# Designing a minibinder against Hsp90

The target is the molecular chaperone Hsp90 from an Oscillospiraceae bacterium.

Target sequence, possibly a single domain: MTAEKKNELVQAVLDAPSACPEFKECAKAYLEANEADKAEKAKILIAEAKEDISPIDGTIEFFASDMGKSFFGEEIAAQKLAHAKEIKAQGALYCDCPGCTAAKALIDNEEEFLA

Starting binder: DDEDDDDSEEREREFKKFMKEFMKKFKNIMNRIEKGEIEDAEEEIEEAMREFMRMWRKFKKQGGKEQARKLHIAYKFFMQFILEKIKKKKKKKR

In silico complex, binder last:
Amino acid sequence: MTAEKKNELVQAVLDAPSACPEFKECAKAYLEANEADKAEKAKILIAEAKEDISPIDGTIEFFASDMGKSFFGEEIAAQKLAHAKEIKAQGALYCDCPGCTAAKALIDNEEEFLA
Amino acid sequence: DDEDDDDSEEREREFKKFMKEFMKKFKNIMNRIEKGEIEDAEEEIEEAMREFMRMWRKFKKQGGKEQARKLHIAYKFFMQFILEKIKKKKKKKR
Repeated sequence: MTAEKKNELVQAVLDAPSACPEFKECAKAYLEANEADKAEKAKILIAEAKEDISPIDGTIEFFASDMGKSFFGEEIAAQKLAHAKEIKAQGALYCDCPGCTAAKALIDNEEEFLA
Repeated sequence: DDEDDDDSEEREREFKKFMKEFMKKFKNIMNRIEKGEIEDAEEEIEEAMREFMRMWRKFKKQGGKEQARKLHIAYKFFMQFILEKIKKKKKKKR
């Protein structure tokens, strides 16, 4: 994997509104690290990605919950619930929000990213 | 000492109380955005991020994996929603 491709995967974390603050800090630390430190920062970032990624059943549970309905309203919550069920039926294991998408990309490419 | 069920019940009460106040914070942020109070909303967003990290770490330390997971997924969707609202408000025609 090229250095440019690695940086693109990491930048997706910084661009994700739903990525948690610690995940974004790890991504920033990787991008700002000098060459000698990047390997360590990459390992820390992968570990954080695994901590932050959410199973799709959690998404389904949230939008079916009273909390999800109260915050988003019945119509939006129903739309998000239907979407989550649809992607699960298509084989998705994880939430597809921007933060989880960025985390999944890092996790799926872990070996090449750490190489 | 046989307190596992009592600790779990107290953790769940703390979780429900926090989640209720956390949701209210995001609803207040939405109201600020609708009023055009964008800088105030952004300050409240930063506070919400810090509160999330503090409580997420706390639940994980206490063995509250389910509470941490539920808090985390709520945070993701609350944050995505309010940041999209800010983007729309800044794009409103002038």

All structures and binding effects described here are computed rather than measured.

1. What happens if the binder takes M19->Q, M53->Q and K76->Y, one swap in each helix? It ranks far worse than the start. Y76 lacks the lysine's hydrogen bonds to target S54 and the D52 backbone, and Q53 loses target E22, though Q19 still touches target M67. The missing bonds may matter, but simultaneous swaps leave the cause open.

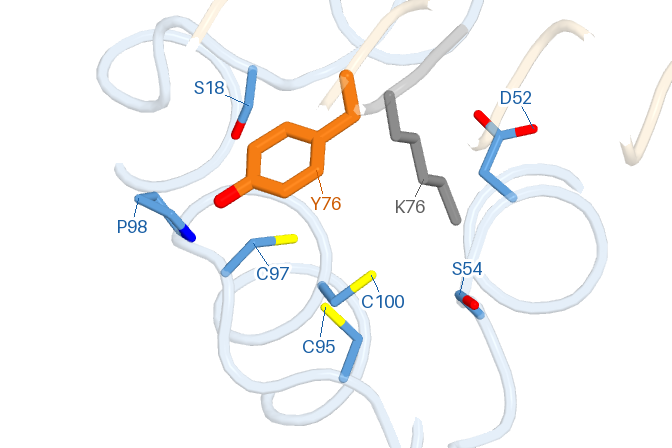
K76->Y near target S18, D52 and S54, with the old side chain gray, the new one orange and target residues blue. Each close-up shows one of several predicted models, with close polar atoms joined by dashes; a bond that most other predictions lack is treated as absent in the text.

2. What about F15->L and K16->E in helix 1? The predicted effect is strongly negative. Neither position holds a steady contact with the target before or after, so direct contacts do not explain this result.

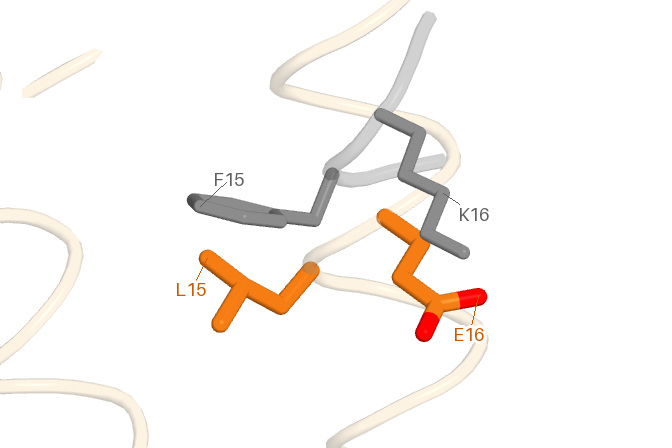
F15->L and K16->E, with no target residue close enough to draw.

3. How does the binder fare with F26->R in helix 1 and F78->M in helix 3? By the model, it is much less likely to bind. R26 stays against target F71, while position 78 gives up target F62 and M67, keeps F71 and picks up F72. Replacing both rings may unsettle the fit to this hydrophobic patch.

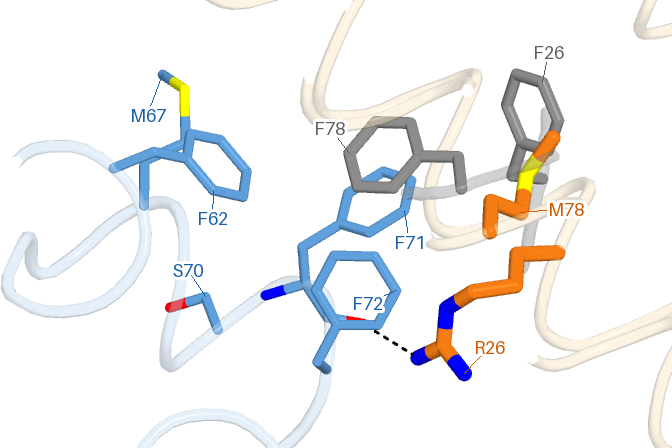
F78->M and F26->R beside target F62, M67, F71 and F72.

4. Suppose we add positive charge with M23->K and H72->R? The design ranks far worse. Binder H72 hydrogen-bonds to target D52, whereas R72 makes salt bridges with both E48 and D52. Binder K23 gains a hydrogen bond to target S70, but binder K27 loses its own. Extra salt bridges do not guarantee a better prediction.

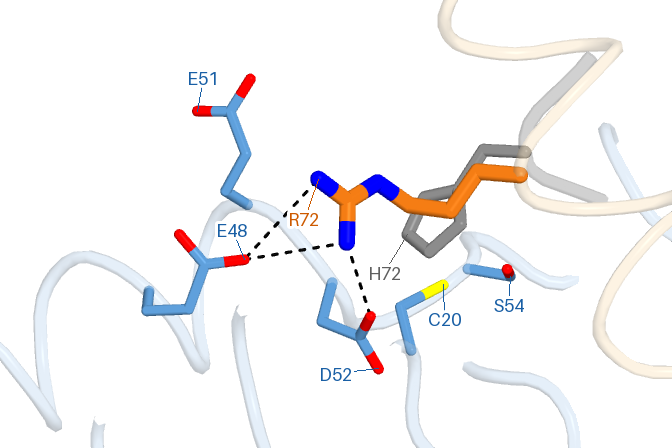
H72->R beside target E48, E51 and D52.

5. What do F26->Y, R57->E and F78->R do together? Their predicted effect is large and negative. Y26 leaves target F71, and R78 abandons target F62 and M67 to hydrogen-bond with the F71 backbone. In helix 2, E57 replaces a salt bridge to target E22 with a pair of nearby negative charges, a plausible source of repulsion.

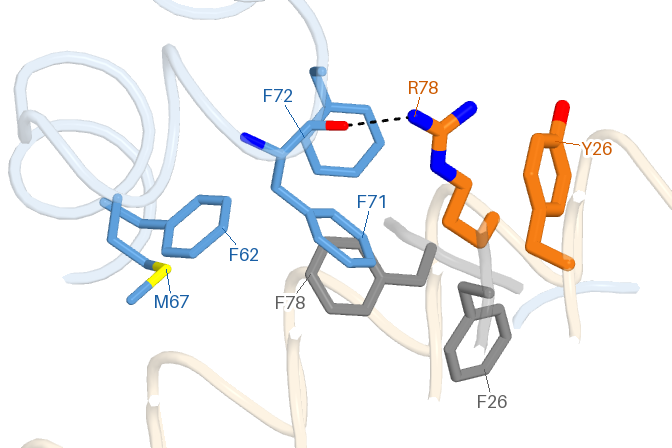
F78->R and F26->Y with target F62, M67, F71 and F72.

6. And if M23->K is paired with F52->V in helix 2? This ranks far worse too. K23 again hydrogen-bonds to target S70, but the short valine loses the phenylalanine's contacts with target C20 and P21, perhaps leaving that nonpolar surface poorly covered.

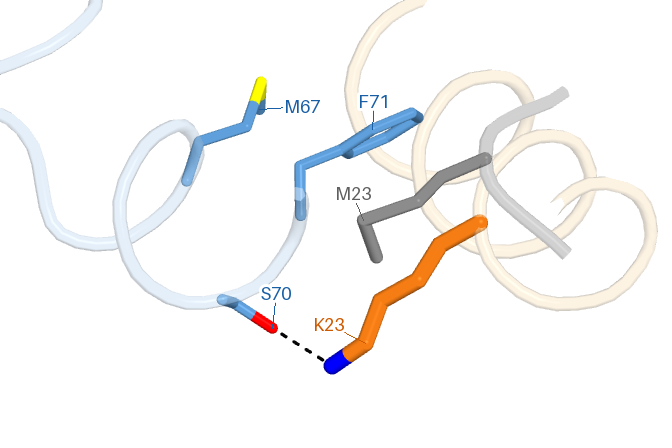
M23->K near target M67, S70 and F71.

7. Where do M53->F and L83->E take us? The model finds binding much less likely. F53 keeps target P21 but trades E22 for C20, while position 83 stays on target P17. A rigid ring may suit this spot less well than flexible methionine, though the swap is not tested alone.

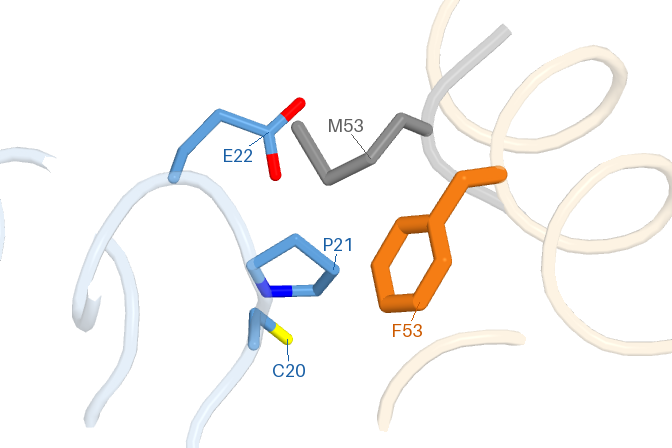
M53->F beside target C20, P21 and E22.

8. How do H72->R and F78->M combine in helix 3? They rank worse, so the start remains the working design. R72 again pairs with target E48 and D52, while M78 keeps only target F71, losing F62 and M67. The new charge pairs apparently do not offset what is lost.

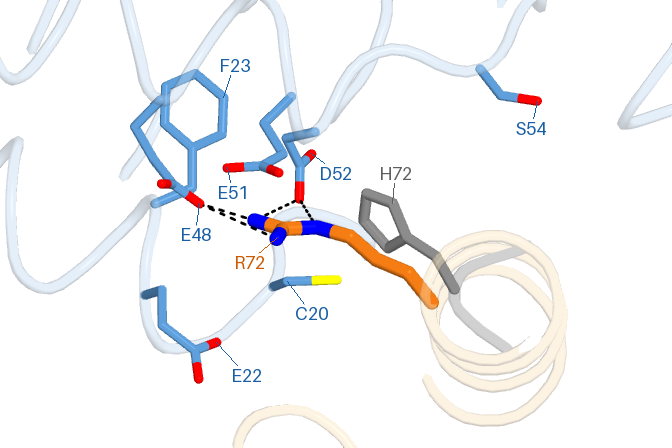
H72->R among target C20, E48, E51 and D52.

9. What follows from M23->K, F26->R and F81->E? The predicted effect is positive, and all three enter the working design. K23 adds hydrogen bonds to the side chain and backbone of target S70. R26 bonds to the target's F71 backbone and lies against F71 and F72, rings that binder position 81 now largely releases. Binder F15, M19 and F22 also gain contacts on target M67 or F71. Long basic side chains can cover a ring while their tips reach polar atoms. Yet both helix 1 swaps appeared in poorer designs, so the gain may depend on the combination or on E81.

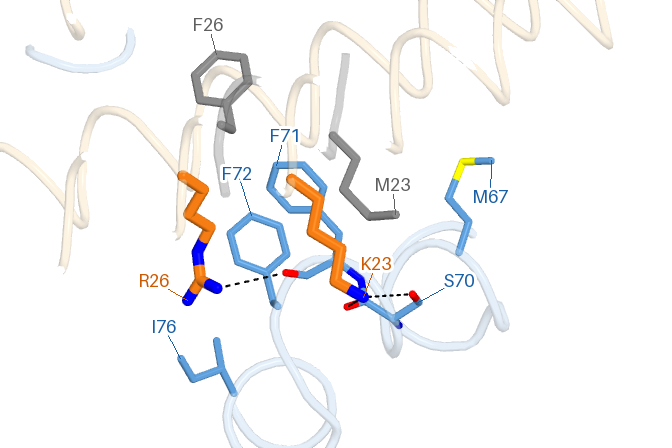
M23->K and F26->R with target S70, F71 and F72.

10. What if M49->K and L83->D put charges in helices 2 and 3? The result ranks better, and both swaps are carried forward. Like their predecessors, K49 rests on target P21 and D83 on target P17. These positions evidently accept charge, but the unchanged contacts do not explain the gain.

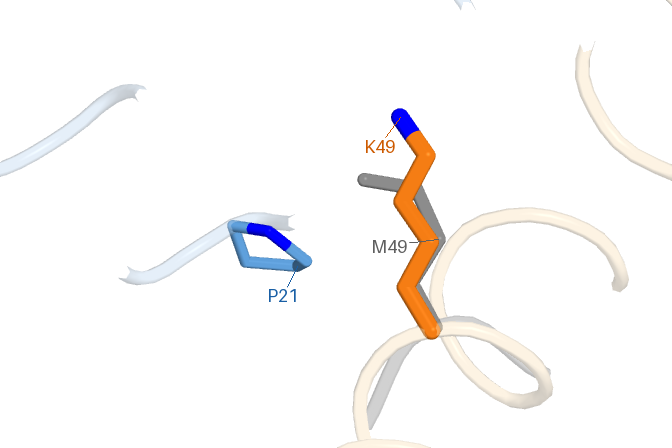
M49->K beside target P21.

11. How does the working design respond to the smaller side chains of F52->L and K76->A? It becomes less likely to bind, by the model. Binder F52 only grazes target C20 by now, so it has little contact to lose. A76 forfeits the hydrogen bonds to target D52 and S54 and the contact with C100, making it the likelier cause.

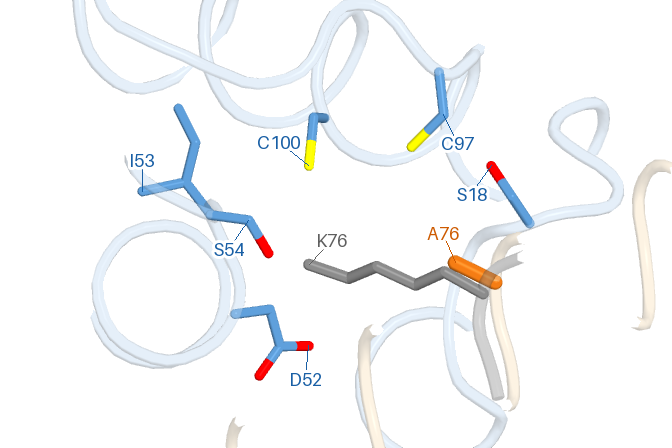
K76->A near target S18, D52, S54 and C100.

12. What comes of adding rings with M19->Y and A74->W? The design ranks far worse. Y19 adds hydrogen bonds to the backbone of target M67 and F71, and W74 extends from target F62 to F71 and F72. Meanwhile, binder R26 loses target F72. The added bulk may displace neighbours that already fit.

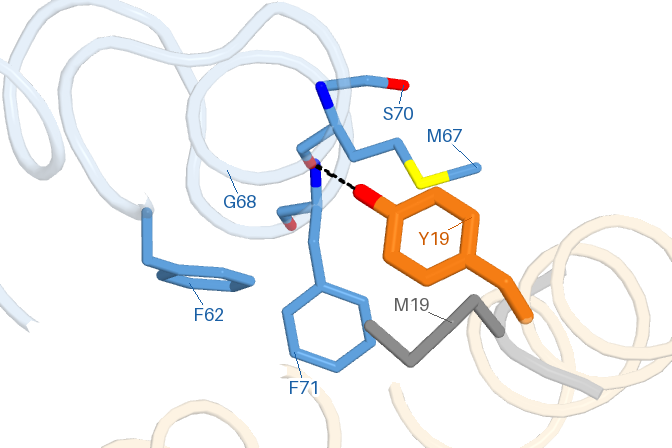
M19->Y beside target M67, S70 and F71.

13. Do K23->E, F77->Y and Q80->Y shift the prediction? Hardly at all, and the working design stays. E23 keeps a hydrogen bond to target S70 despite its reversed charge. Y77 preserves the phenylalanine's contacts with target T59, F63, F72, K80 and C95, while Y80 touches target C97 as well as P98.

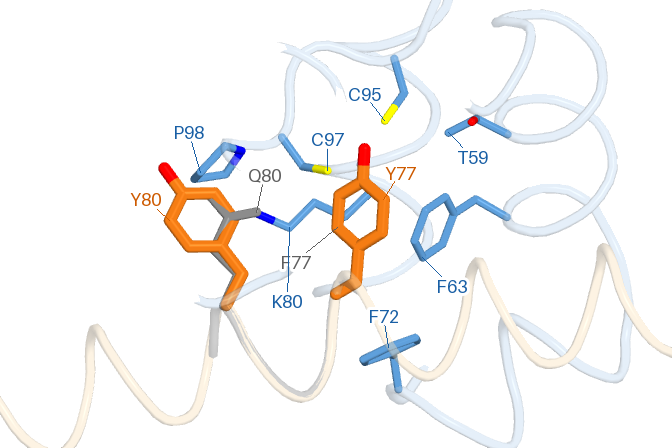
F77->Y and Q80->Y among target F63, F72, C97 and P98.

14. What is the effect of M53->Q, K70->F and E81->R? It is predicted to be negative. Q53 gains hydrogen bonds to target E22 but loses C20. F70 spreads from target F62 onto E61 and S65, and position 81 stays on the fringe of the interface. Polar bonds may be a poor substitute for methionine's packing, though the other swaps could contribute.

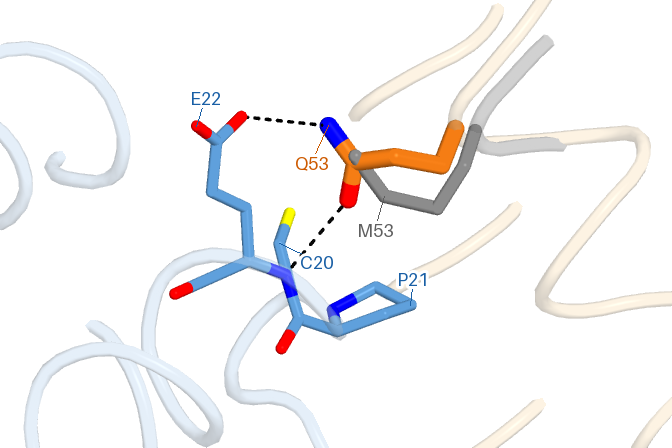
M53->Q with target C20, P21 and E22.

15. Suppose two methionines are shortened, with M19->V and M53->S? Binding is less likely in the model. V19 still reaches target M67 and F71, but S53 exchanges its packing across target C20, P21 and E22 for a hydrogen bond to E22. Binder K23 also loses its bonds to target S70. Either loss could matter.

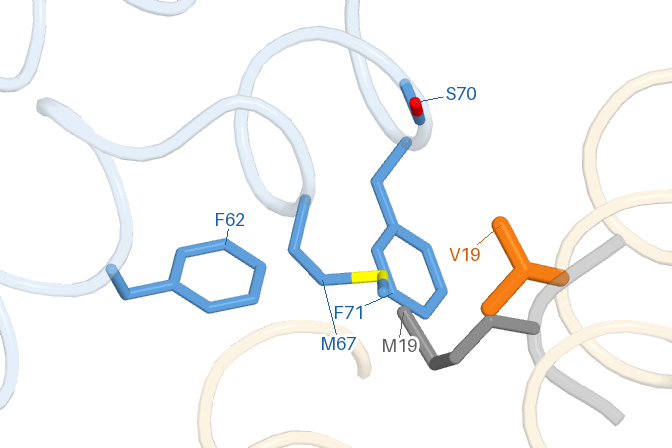
M19->V near target M67, S70 and F71.

16. How do K23->R and F77->L compare with the working design? They rank far worse. R23 reproduces the lysine's contacts, whereas L77 keeps target F63 and F72 but loses T59, K80 and C95. This suggests that leucine, although hydrophobic, cannot fill the site as a flat ring does.

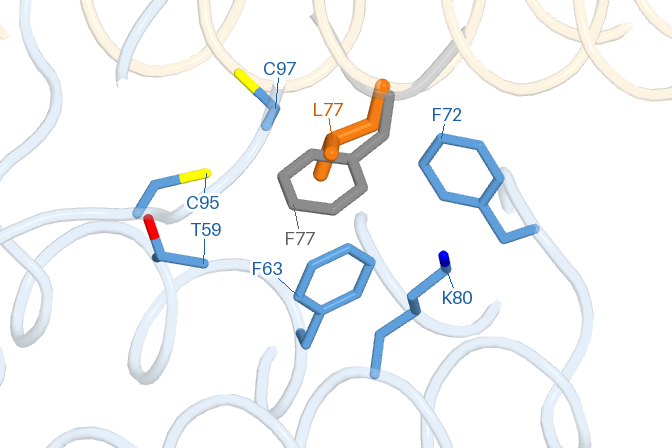
F77->L among target T59, F63, F72, K80 and C95.

17. What about K23->Y, F77->H and F78->M? The predicted effect is roughly neutral, and the swaps are not kept. Y23 touches target F71 without bonding to S70, and M78 shifts from target F72 to F71. H77 loses target T59 and C95, but holds a ring against F63 and F72 and hydrogen-bonds to K80, which may compensate.

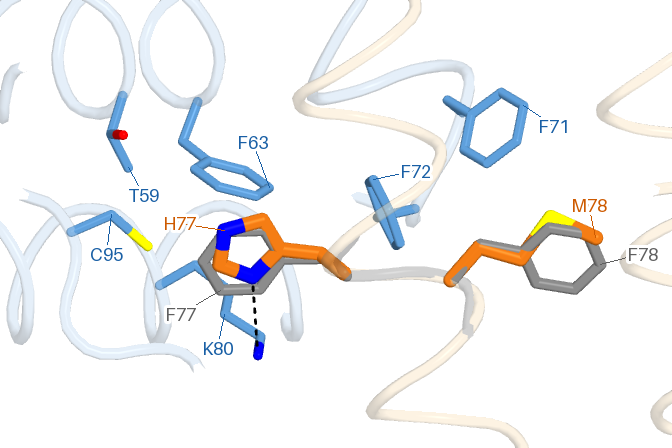
F77->H and F78->M with target F63, F71, F72 and K80.

18. How does a step with Y75->N, F77->D and F78->W turn out? By the model, binding is much less likely. N75 lets go of target C20 and P21, and W78 only brushes target F71 and F72. D77 forms a salt bridge with target K80 but loses T59 and C95, and its charge is probably costly beside target F63 and F72.

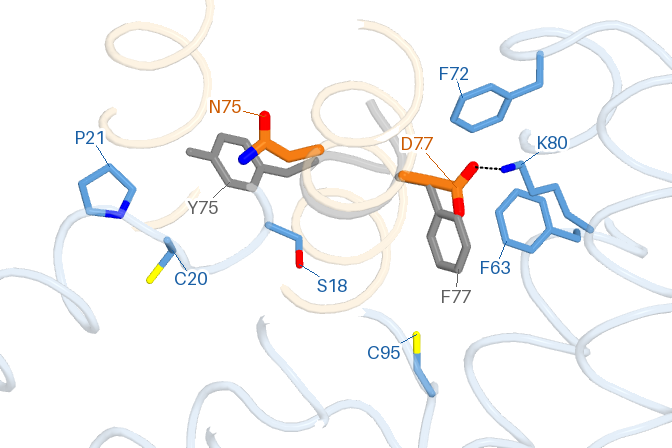
F77->D and Y75->N near target C20, P21, F63, F72 and K80.

The best design carries M23->K, F26->R and F81->E from step 9, plus M49->K and L83->D from step 10. It ranks far better than the start, and its interface is predicted with confidence.

Final binder: DDEDDDDSEEREREFKKFMKEFKKKRKNIMNRIEKGEIEDAEEEIEEAKREFMRMWRKFKKQGGKEQARKLHIAYKFFMQEIDEKIKKKKKKKR

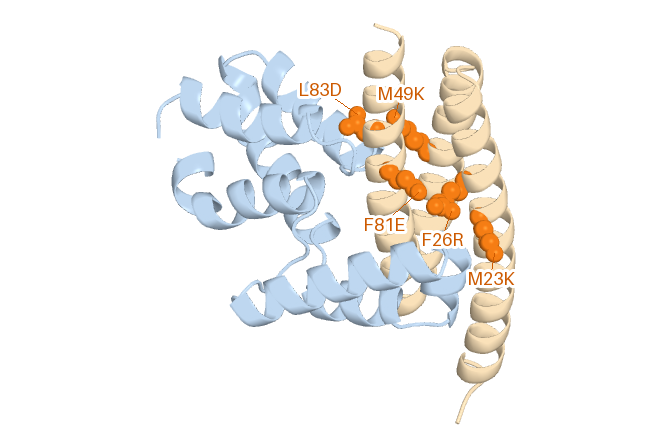
The final complex, with the target pale blue, the binder pale orange and side chains that differ from the start as orange spheres.

So what does this target want? Since the swaps always came in groups, lessons about single positions are inferences. In helix 3, the predictions favor a ring at binder position 77 against target F63 and F72, whether phenylalanine, tyrosine or histidine, and a lysine at 76 that reaches target D52 and S54. They favor binder M53 and Y75 over target C20 and P21, with binder R57 opposite target E22.

In helix 1, they favor M19 on target M67 and F71, along with K23 and R26 when binder E81 accompanies them, although position 23 tolerates quite different side chains. Charge is also accepted in the binder pair K49 and D83. The predictions argue against leucine or aspartate at binder position 77, an acid at 57, added bulk at 19 and 74 together, and giving up nonpolar packing merely to gain hydrogen bonds or salt bridges.